# Changes to a nanobody against the winged helix-turn-helix protein DUF2582

The target is the winged helix-turn-helix protein DUF2582 from Fusobacteriota.

Target sequence: MKYSFEMIGNNAGIIWKTLADKPKQSIVELEKETKLKRDEILLALGWLIKEDKLTYEKIGRGIKFYLK

Starting nanobody, numbered sequentially rather than by an antibody scheme: QVQLVESGGGLVQAGGSLRLSCAASGRTSRILLVGWFRQAPGKEREFVAAIFSFFSGTYYADSVKGRFTISRDNAKNTVYLQMNSLKPEDTAVYYCAAGLGKPGPGSSEEVYDYWGQGTQVTVSS

Co-folded model of the target and the binder:
Amino acid sequence: MKYSFEMIGNNAGIIWKTLADKPKQSIVELEKETKLKRDEILLALGWLIKEDKLTYEKIGRGIKFYLK
Amino acid sequence: QVQLVESGGGLVQAGGSLRLSCAASGRTSRILLVGWFRQAPGKEREFVAAIFSFFSGTYYADSVKGRFTISRDNAKNTVYLQMNSLKPEDTAVYYCAAGLGKPGPGSSEEVYDYWGQGTQVTVSS
Repeated sequence: MKYSFEMIGNNAGIIWKTLADKPKQSIVELEKETKLKRDEILLALGWLIKEDKLTYEKIGRGIKFYLK
Repeated sequence: QVQLVESGGGLVQAGGSLRLSCAASGRTSRILLVGWFRQAPGKEREFVAAIFSFFSGTYYADSVKGRFTISRDNAKNTVYLQMNSLKPEDTAVYYCAAGLGKPGPGSSEEVYDYWGQGTQVTVSS
């Protein structure tokens, strides 16, 4: 089940590891890097925000996410 | 390369408690998830509990919820399973496992890359 606590938390770990290696990624870039789907990435980003592990900035017309 | 060593197993009477330890060595900074599984004789290995290495978050199989507590000490690279109110059906070999970032639910064996040797827990009635 893609939307369980177990899945979202595990996907958050995958996103965290990805951002540690390659900072400042958009959702599109994260899709390419992790092969997770957009909704999986959004839920994982929400988890990281809840954990106070994540921030963002506007770069041009887009939003990039990076670890605090 | 990650190595996991379980300890703390033994014989205990029903209603008793045991604390299992899972000591990790090697490239432990890559561990994102540690889980405990158990296998009773003649049964398939089943999920018990898991903890995230860098997040607040734990989860448990329904059969152990309220009785077992998973915790970690990152300074010692060790994960613990506190098992209280033990029942004879908890008798099994307990394995710890470490996941490095495979997709999937943490209750599934497929997300774990490294496994310990197991420690025997026997609960007598």

All structures and binding outcomes here come from computation, not measurement.

## Mutant 1: P103R + S107K

In the binder's CDR3, Pro103 rests against target Ile14, and Ser107 hydrogen-bonds to target Glu6. Changing them to arginine and lysine has a neutral predicted effect, so the starting design stays.

Arg103 reaches target Leu36 and forms a salt bridge with Glu40, while Lys107 pairs with Glu6. The new charge pairs may simply offset the lost packing and hydrogen bonds.

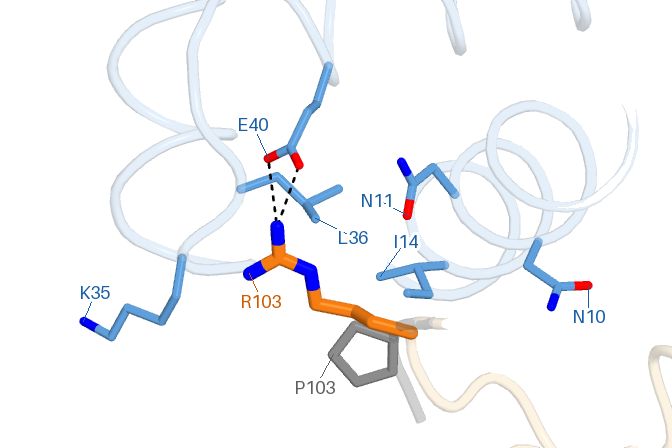
P103R, with the old side chain gray, the new one orange, and target Asn10, Asn11, Ile14, Lys35, Leu36 and Glu40 blue. These views use one predicted model apiece and draw its polar contacts as dashes; the discussion ignores those that don't recur across predictions.

## Mutant 2: F54L

Phe54 in CDR2, which lies against target Trp16, becomes leucine. The predicted effect is strongly positive, making this the best design so far.

Leu54 keeps the Trp16 contact. Binder Phe55 trades Trp16 for target Lys53, and binder Ser56 loses its backbone hydrogen bond to target Glu51. A smaller hydrophobic group may fit better beside the tryptophan, though the contacts hardly explain so large a gain.

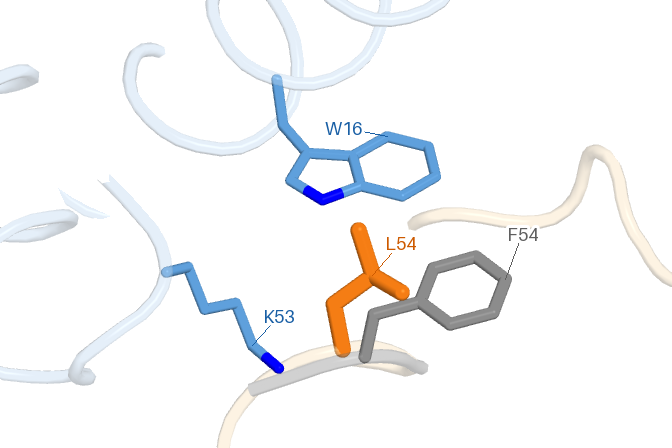
F54L beside target Trp16 and Lys53.

## Mutant 3: T58E + G104F

Thr58 in CDR2 grazes target Phe5, and Gly104 in CDR3 makes a backbone hydrogen bond to target Asn10. With glutamate and phenylalanine in their places, the predicted effect is strongly negative.

No reliable binding arrangement emerges. A ring at 104 could crowd the loop, but the new charge at 58 may also contribute.

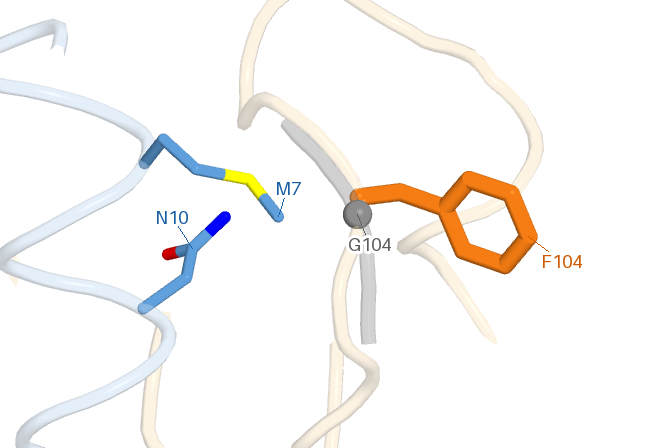
G104F with target Met7 and Asn10.

## Mutant 4: F52S

Serine replaces CDR2 Phe52, whose ring sits against target Phe5, Gly9 and Trp47. This has a large negative predicted effect.

The binder cannot be placed confidently. Target Gly9 has no side chain, which probably leaves a hollow that a phenyl ring fills and a small, polar serine cannot.

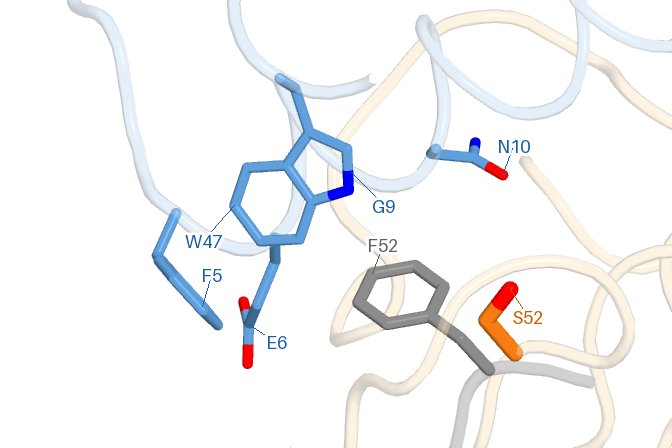
F52S among target Phe5, Glu6, Gly9, Asn10 and Trp47.

## Mutant 5: G104N

Binder Gly104, with its backbone hydrogen bond to target Asn10, becomes asparagine. The predicted effect is strongly negative.

The modelled complex is too uncertain to give contacts. Since this change stands alone, the loop likely needs glycine's small size or its unusual backbone angles.

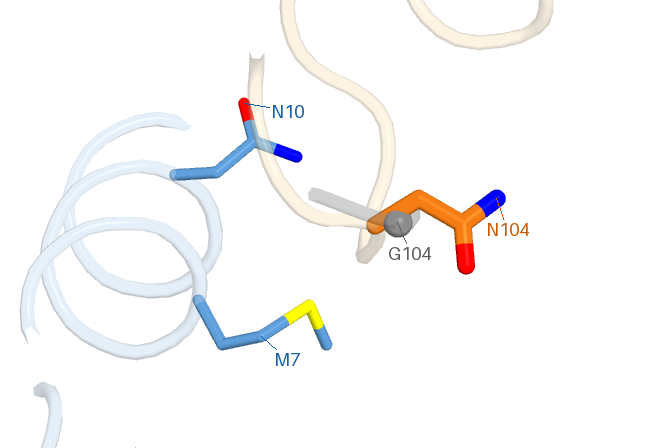
G104N laid onto the earlier design's pose, near target Met7 and Asn10.

## Mutant 6: L54I + Y59R

In CDR2, Leu54 touches target Trp16, and Tyr59 lies across target Phe5 and Glu6. Substituting isoleucine and arginine gives a sharply negative predicted effect.

No dependable pose results, although arginine could in principle pair with Glu6. Lost aromatic packing, isoleucine's branching near the backbone, or both may be responsible.

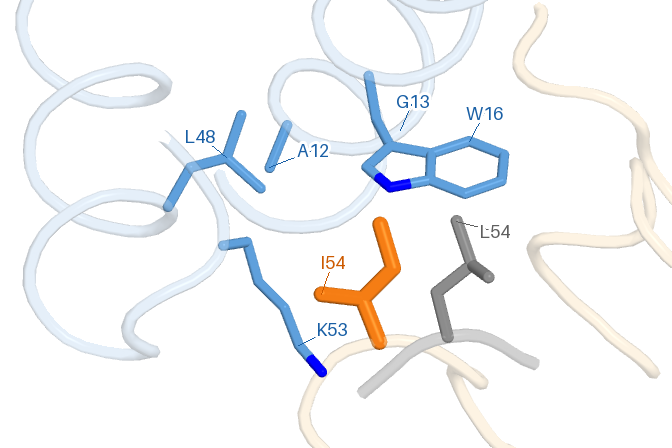
L54I with target Ala12, Gly13, Trp16, Leu48 and Lys53.

## Mutant 7: Y59V

Binder Tyr59, which covers target Phe5 and Glu6, is shortened to valine. The predicted effect is negative by a wide margin.

The binder's position becomes uncertain. Valine is hydrophobic but probably lacks the reach and flat face that suit tyrosine to Phe5.

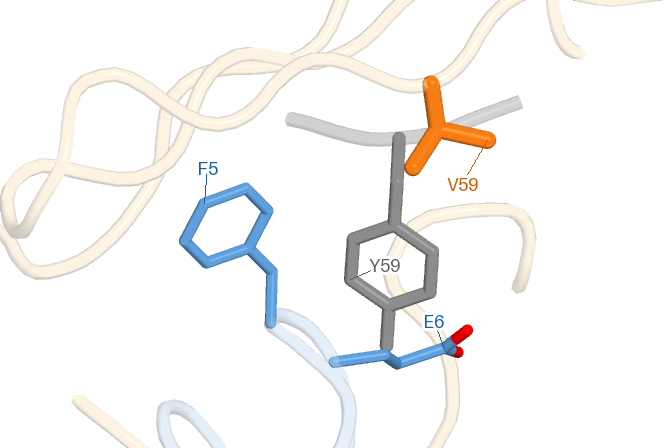
Y59V beside target Phe5 and Glu6.

## Mutant 8: T58S + L100R

Binder Thr58, in slight contact with target Phe5, becomes serine. CDR3 Leu100, which has a backbone hydrogen bond to target Lys17, becomes arginine. The predicted effect is positive, and both changes enter the best design so far.

Each position keeps its contact. Elsewhere, binder Arg30 gains a salt bridge to target Asp21, binder Leu32 meets target Trp16, and binder Ser56 regains its backbone bond to target Glu51, while binder Phe55 leaves target Lys53. A small shift in seating may explain the gain, which cannot be assigned to either change.

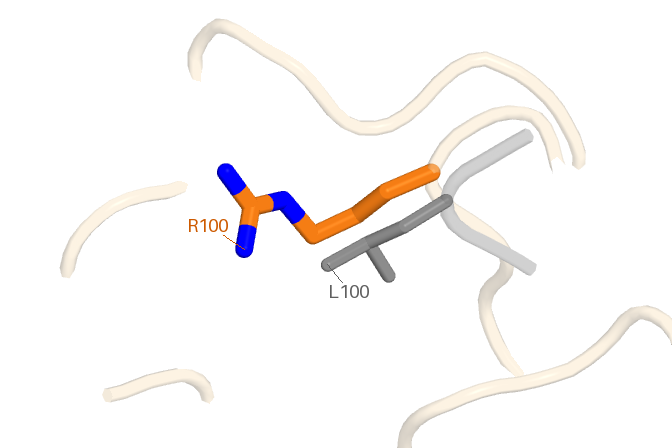
L100R, with no target residue close enough to draw.

## Mutant 9: R100L + K102R

Binder Arg100 returns to leucine, and nearby Lys102 becomes arginine. The old residues make backbone hydrogen bonds to target Lys17 and Asn10, respectively. A positive predicted effect makes this the best design so far, carrying Leu54, Ser58 and Arg102.

The backbone bonds persist, as they can with different side chains, and binder Pro103 loses contact with target Ile14. These contacts do not explain the improvement.

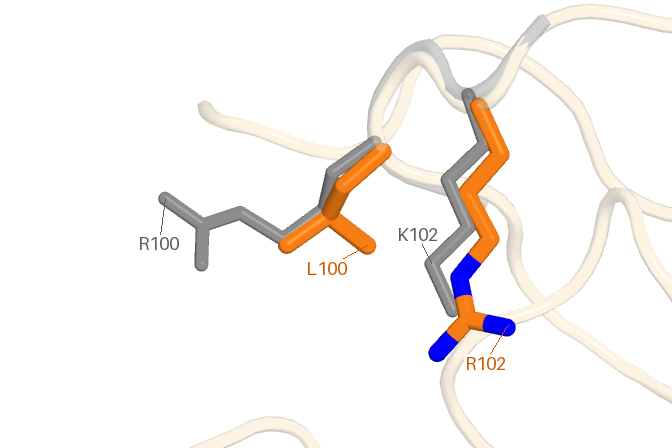
R100L + K102R, with no target residue within drawing range.

## Mutant 10: S56G + G106R

CDR2 Ser56 holds target Glu51 through backbone and side-chain hydrogen bonds, while CDR3 Gly106 only brushes target Glu6. Changing them to glycine and arginine has a strongly negative predicted effect.

There is no trustworthy pose to inspect. Removing the hydroxyl that bonds to Glu51 could hurt, as could adding bulk at 106.

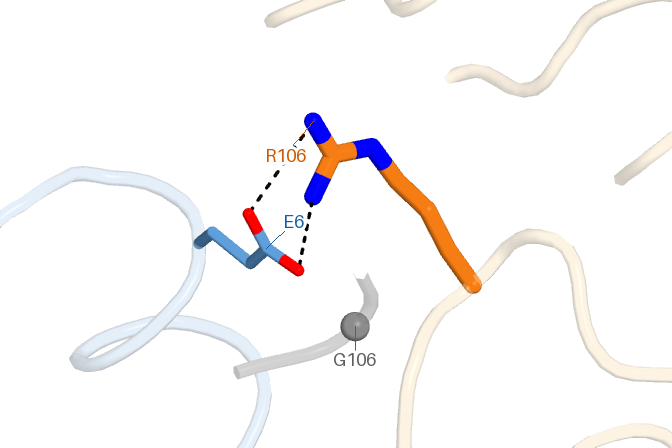
G106R near target Glu6.

## Mutant 11: F52W

Binder Phe52, seated on target Phe5, Gly9 and Trp47, grows to tryptophan. The predicted effect is large and negative.

Trp52 keeps those partners, adds target Glu6 and hydrogen-bonds to target Asn10. However, binder Tyr59 loses Phe5, and binder Leu100 and Arg102 lose their backbone bonds to target Lys17 and Asn10. The larger ring seems to unseat other contacts. Together with the serine result, this suggests a site sized for phenylalanine.

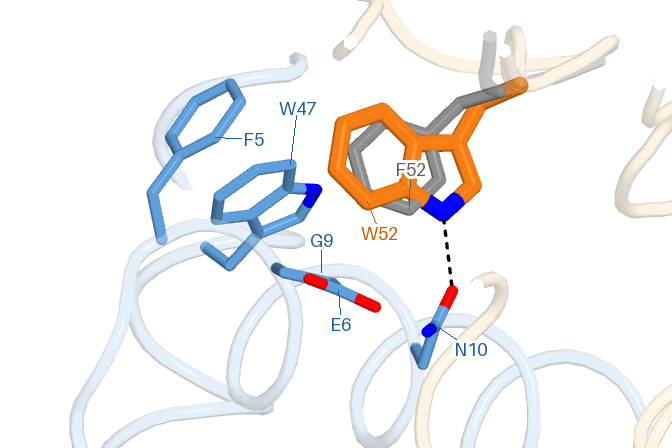
F52W among target Phe5, Glu6, Gly9, Asn10 and Trp47.

## Mutant 12: G57L

Leucine replaces CDR2 Gly57, which scarcely reaches target Phe5. The predicted effect is strongly negative.

Leu57 presses against target Phe5 and Trp47, but binder Leu32 loses target Trp16, and binder Ser56 loses its backbone bond to target Glu51. The added packing may come at the cost of distorting CDR2.

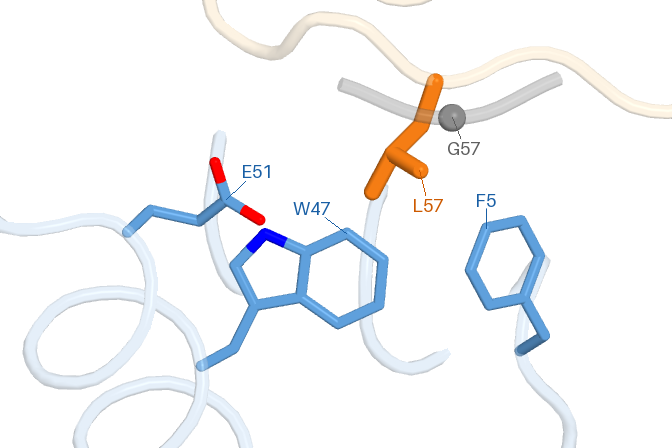
G57L with target Phe5, Trp47 and Glu51.

## Mutant 13: R102K + G106L

Binder Arg102, backbone-bonded to target Asn10, reverts to lysine, and Gly106, at the edge of target Glu6, becomes leucine. Together they have a strongly negative predicted effect.

Lys102 keeps the bond, and Leu106 lies against Glu6 and Asn10. Binder Phe52 trades target Phe5 for Asn10, and binder Pro103 regains target Ile14. Binder Leu32 and Ser56 lose the same contacts as with G57L. Earlier designs tolerate Lys102, so bulk at 106 is the likelier cause, though it is not isolated.

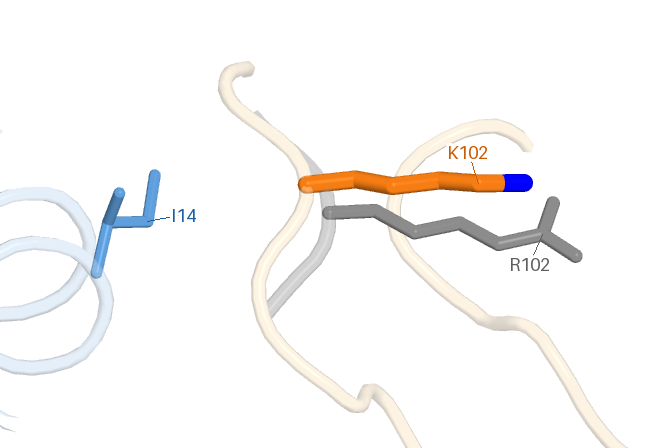
R102K near target Ile14.

## Mutant 14: S107D

Binder Ser107, hydrogen-bonded to target Glu6 through backbone and side chain, becomes aspartate. Here the predicted effect is negative.

Those bonds give way to a negative charge beside the glutamate. Their loss and the repulsion probably outweigh a new backbone bond from binder Leu54 to target Lys53.

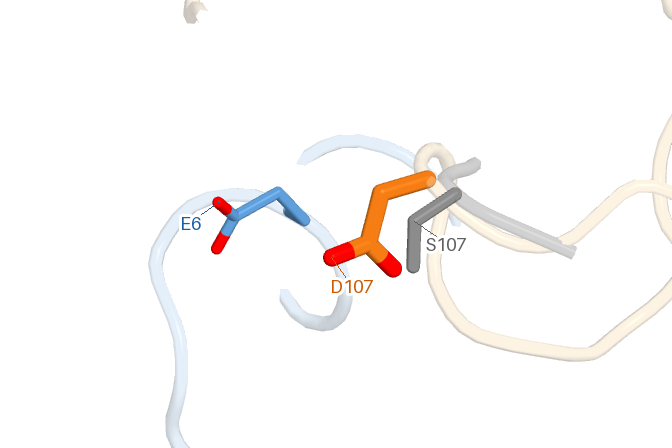
S107D beside target Glu6.

## Mutant 15: Y59V + G101F

Binder Tyr59 rests on target Phe5 and Glu6, and CDR3 Gly101 lightly touches target Ile14. With valine and phenylalanine there, the predicted effect is strongly negative.

No convincing complex forms in the prediction. Y59V is already damaging alone, so this says little about Phe101.

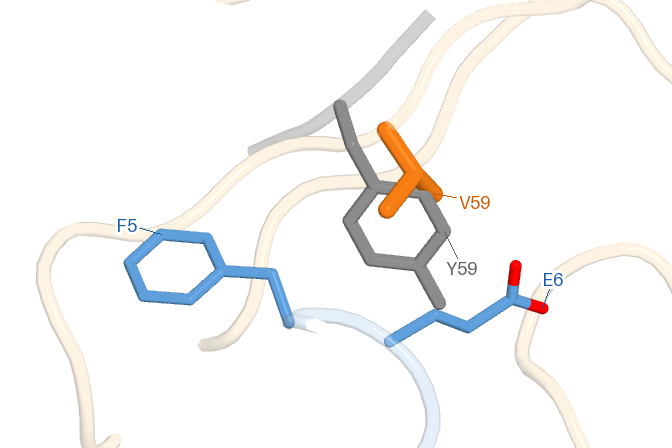
Y59V with target Phe5 and Glu6.

## Mutant 16: F52S + L54F

Binder Phe52, against target Phe5, Gly9 and Trp47, becomes serine, while binder Leu54, against target Trp16, reverts to phenylalanine. A large negative predicted effect follows.

The pose is unresolved. This agrees with the single changes at both positions, and a ring at 54 apparently cannot replace the ring at 52.

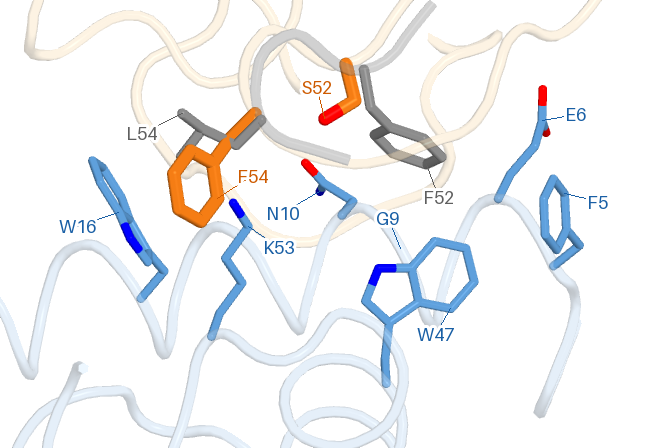
F52S + L54F with target Phe5, Glu6, Gly9, Asn10, Trp16, Trp47 and Lys53.

## Mutant 17: S58T + V111I

Binder Ser58 and CDR3 Val111 make only glancing contact with target Phe5 and Asn10, respectively. Each gains a carbon, becoming threonine and isoleucine. The predicted effect is strongly negative.

The binder has no reliable placement. Such marginal contacts do not explain this, especially as earlier designs accommodate Thr58.

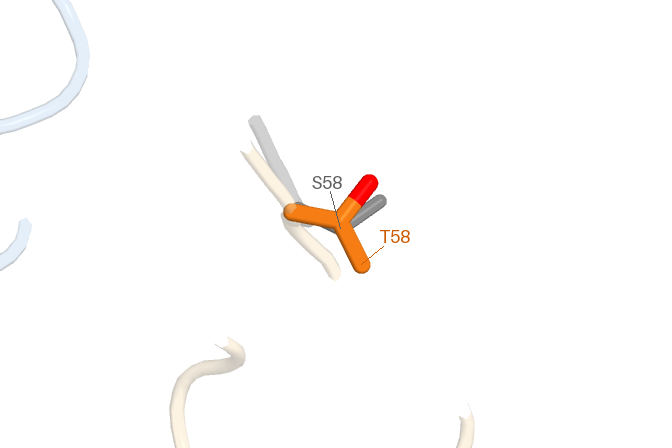
S58T, with no target residue near enough to show.

## Mutant 18: R102L + G106N

Leucine replaces binder Arg102, which has a backbone bond to target Asn10, and asparagine replaces binder Gly106, which skims target Glu6. The pair's predicted effect is sharply negative.

New contacts cannot be read with confidence. Every mutant that replaces Gly106 fares badly, suggesting a need for glycine, but each also carries another change.

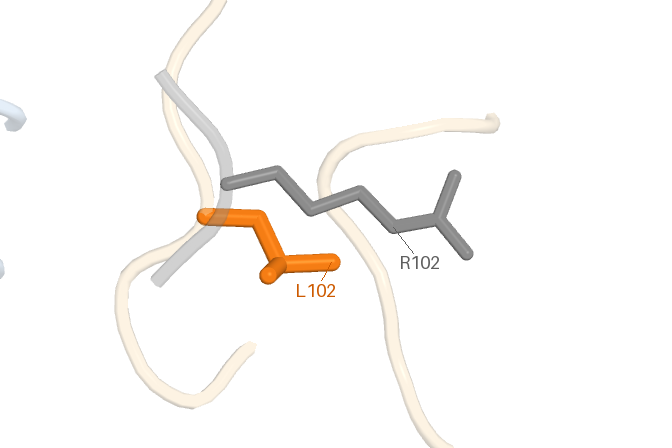
R102L, with no target residue close enough to appear.

## Mutant 19: F55L

CDR2 Phe55, nestled among target Ala12, Gly13, Trp47, Leu48 and Glu51, becomes leucine. The predicted effect is negative.

Leu55 retains Ala12, Leu48 and Glu51 and picks up target Trp16, but loses Gly13 and Trp47. It probably fills this largely hydrophobic pocket between helices less completely than the ring does.

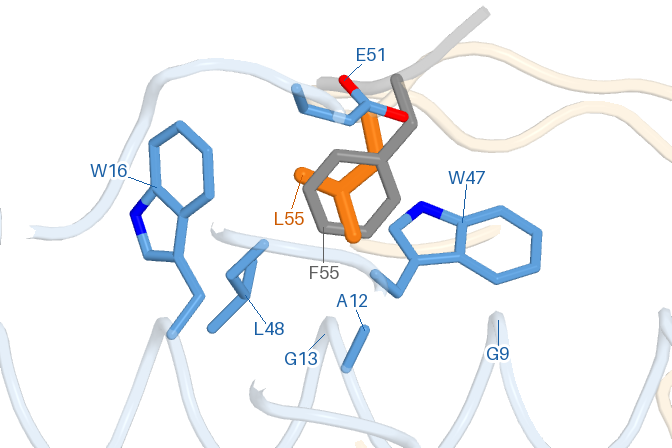
F55L among target Gly9, Ala12, Gly13, Trp16, Trp47, Leu48 and Glu51.

## The resulting design: F54L + T58S + K102R

Mutant 9 is the best overall. Its predicted binding is far better than that of the starting nanobody, with moderate confidence in the modelled interface.

Final sequence: QVQLVESGGGLVQAGGSLRLSCAASGRTSRILLVGWFRQAPGKEREFVAAIFSLFSGSYYADSVKGRFTISRDNAKNTVYLQMNSLKPEDTAVYYCAAGLGRPGPGSSEEVYDYWGQGTQVTVSS

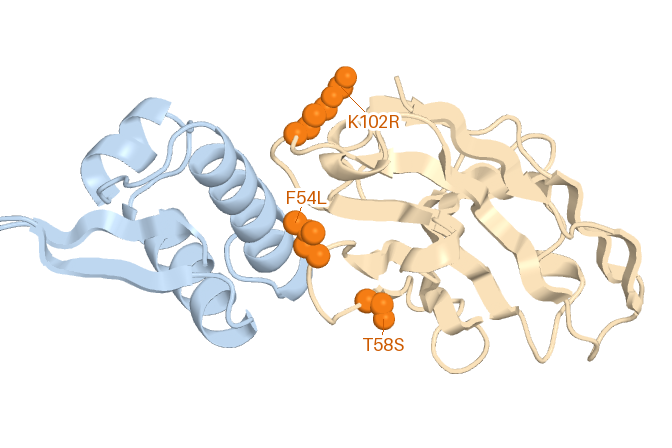
The whole final complex, with the target pale blue, the binder pale orange and side chains that differ from the start as orange spheres.

## What this target wants from a binder

The predictions favor closely fitted hydrophobic side chains in CDR2: Phe52 over target Phe5, Gly9 and Trp47, Phe55 in the pocket around target Ala12 and Leu48, and Tyr59 across target Phe5 and Glu6. Beside target Trp16, which binder Leu32 also touches, leucine suits position 54 much better than phenylalanine.

They also favor keeping the surrounding hydrogen bonds. Binder Ser56 and Ser107 offer hydroxyls to target Glu51 and Glu6, while backbone bonds link binder position 100 to target Lys17, and 102 and 104 to target Asn10. Binder Ser58 and Arg102 are favored only as parts of paired changes.

In the binder, the predictions argue against shrinking the rings at 52, 55 or 59, enlarging 52, placing an acid at 107, or replacing glycine at 57, 104 and probably 106. Extra local contacts are not expected to help when they displace those that hold the rest of the interface.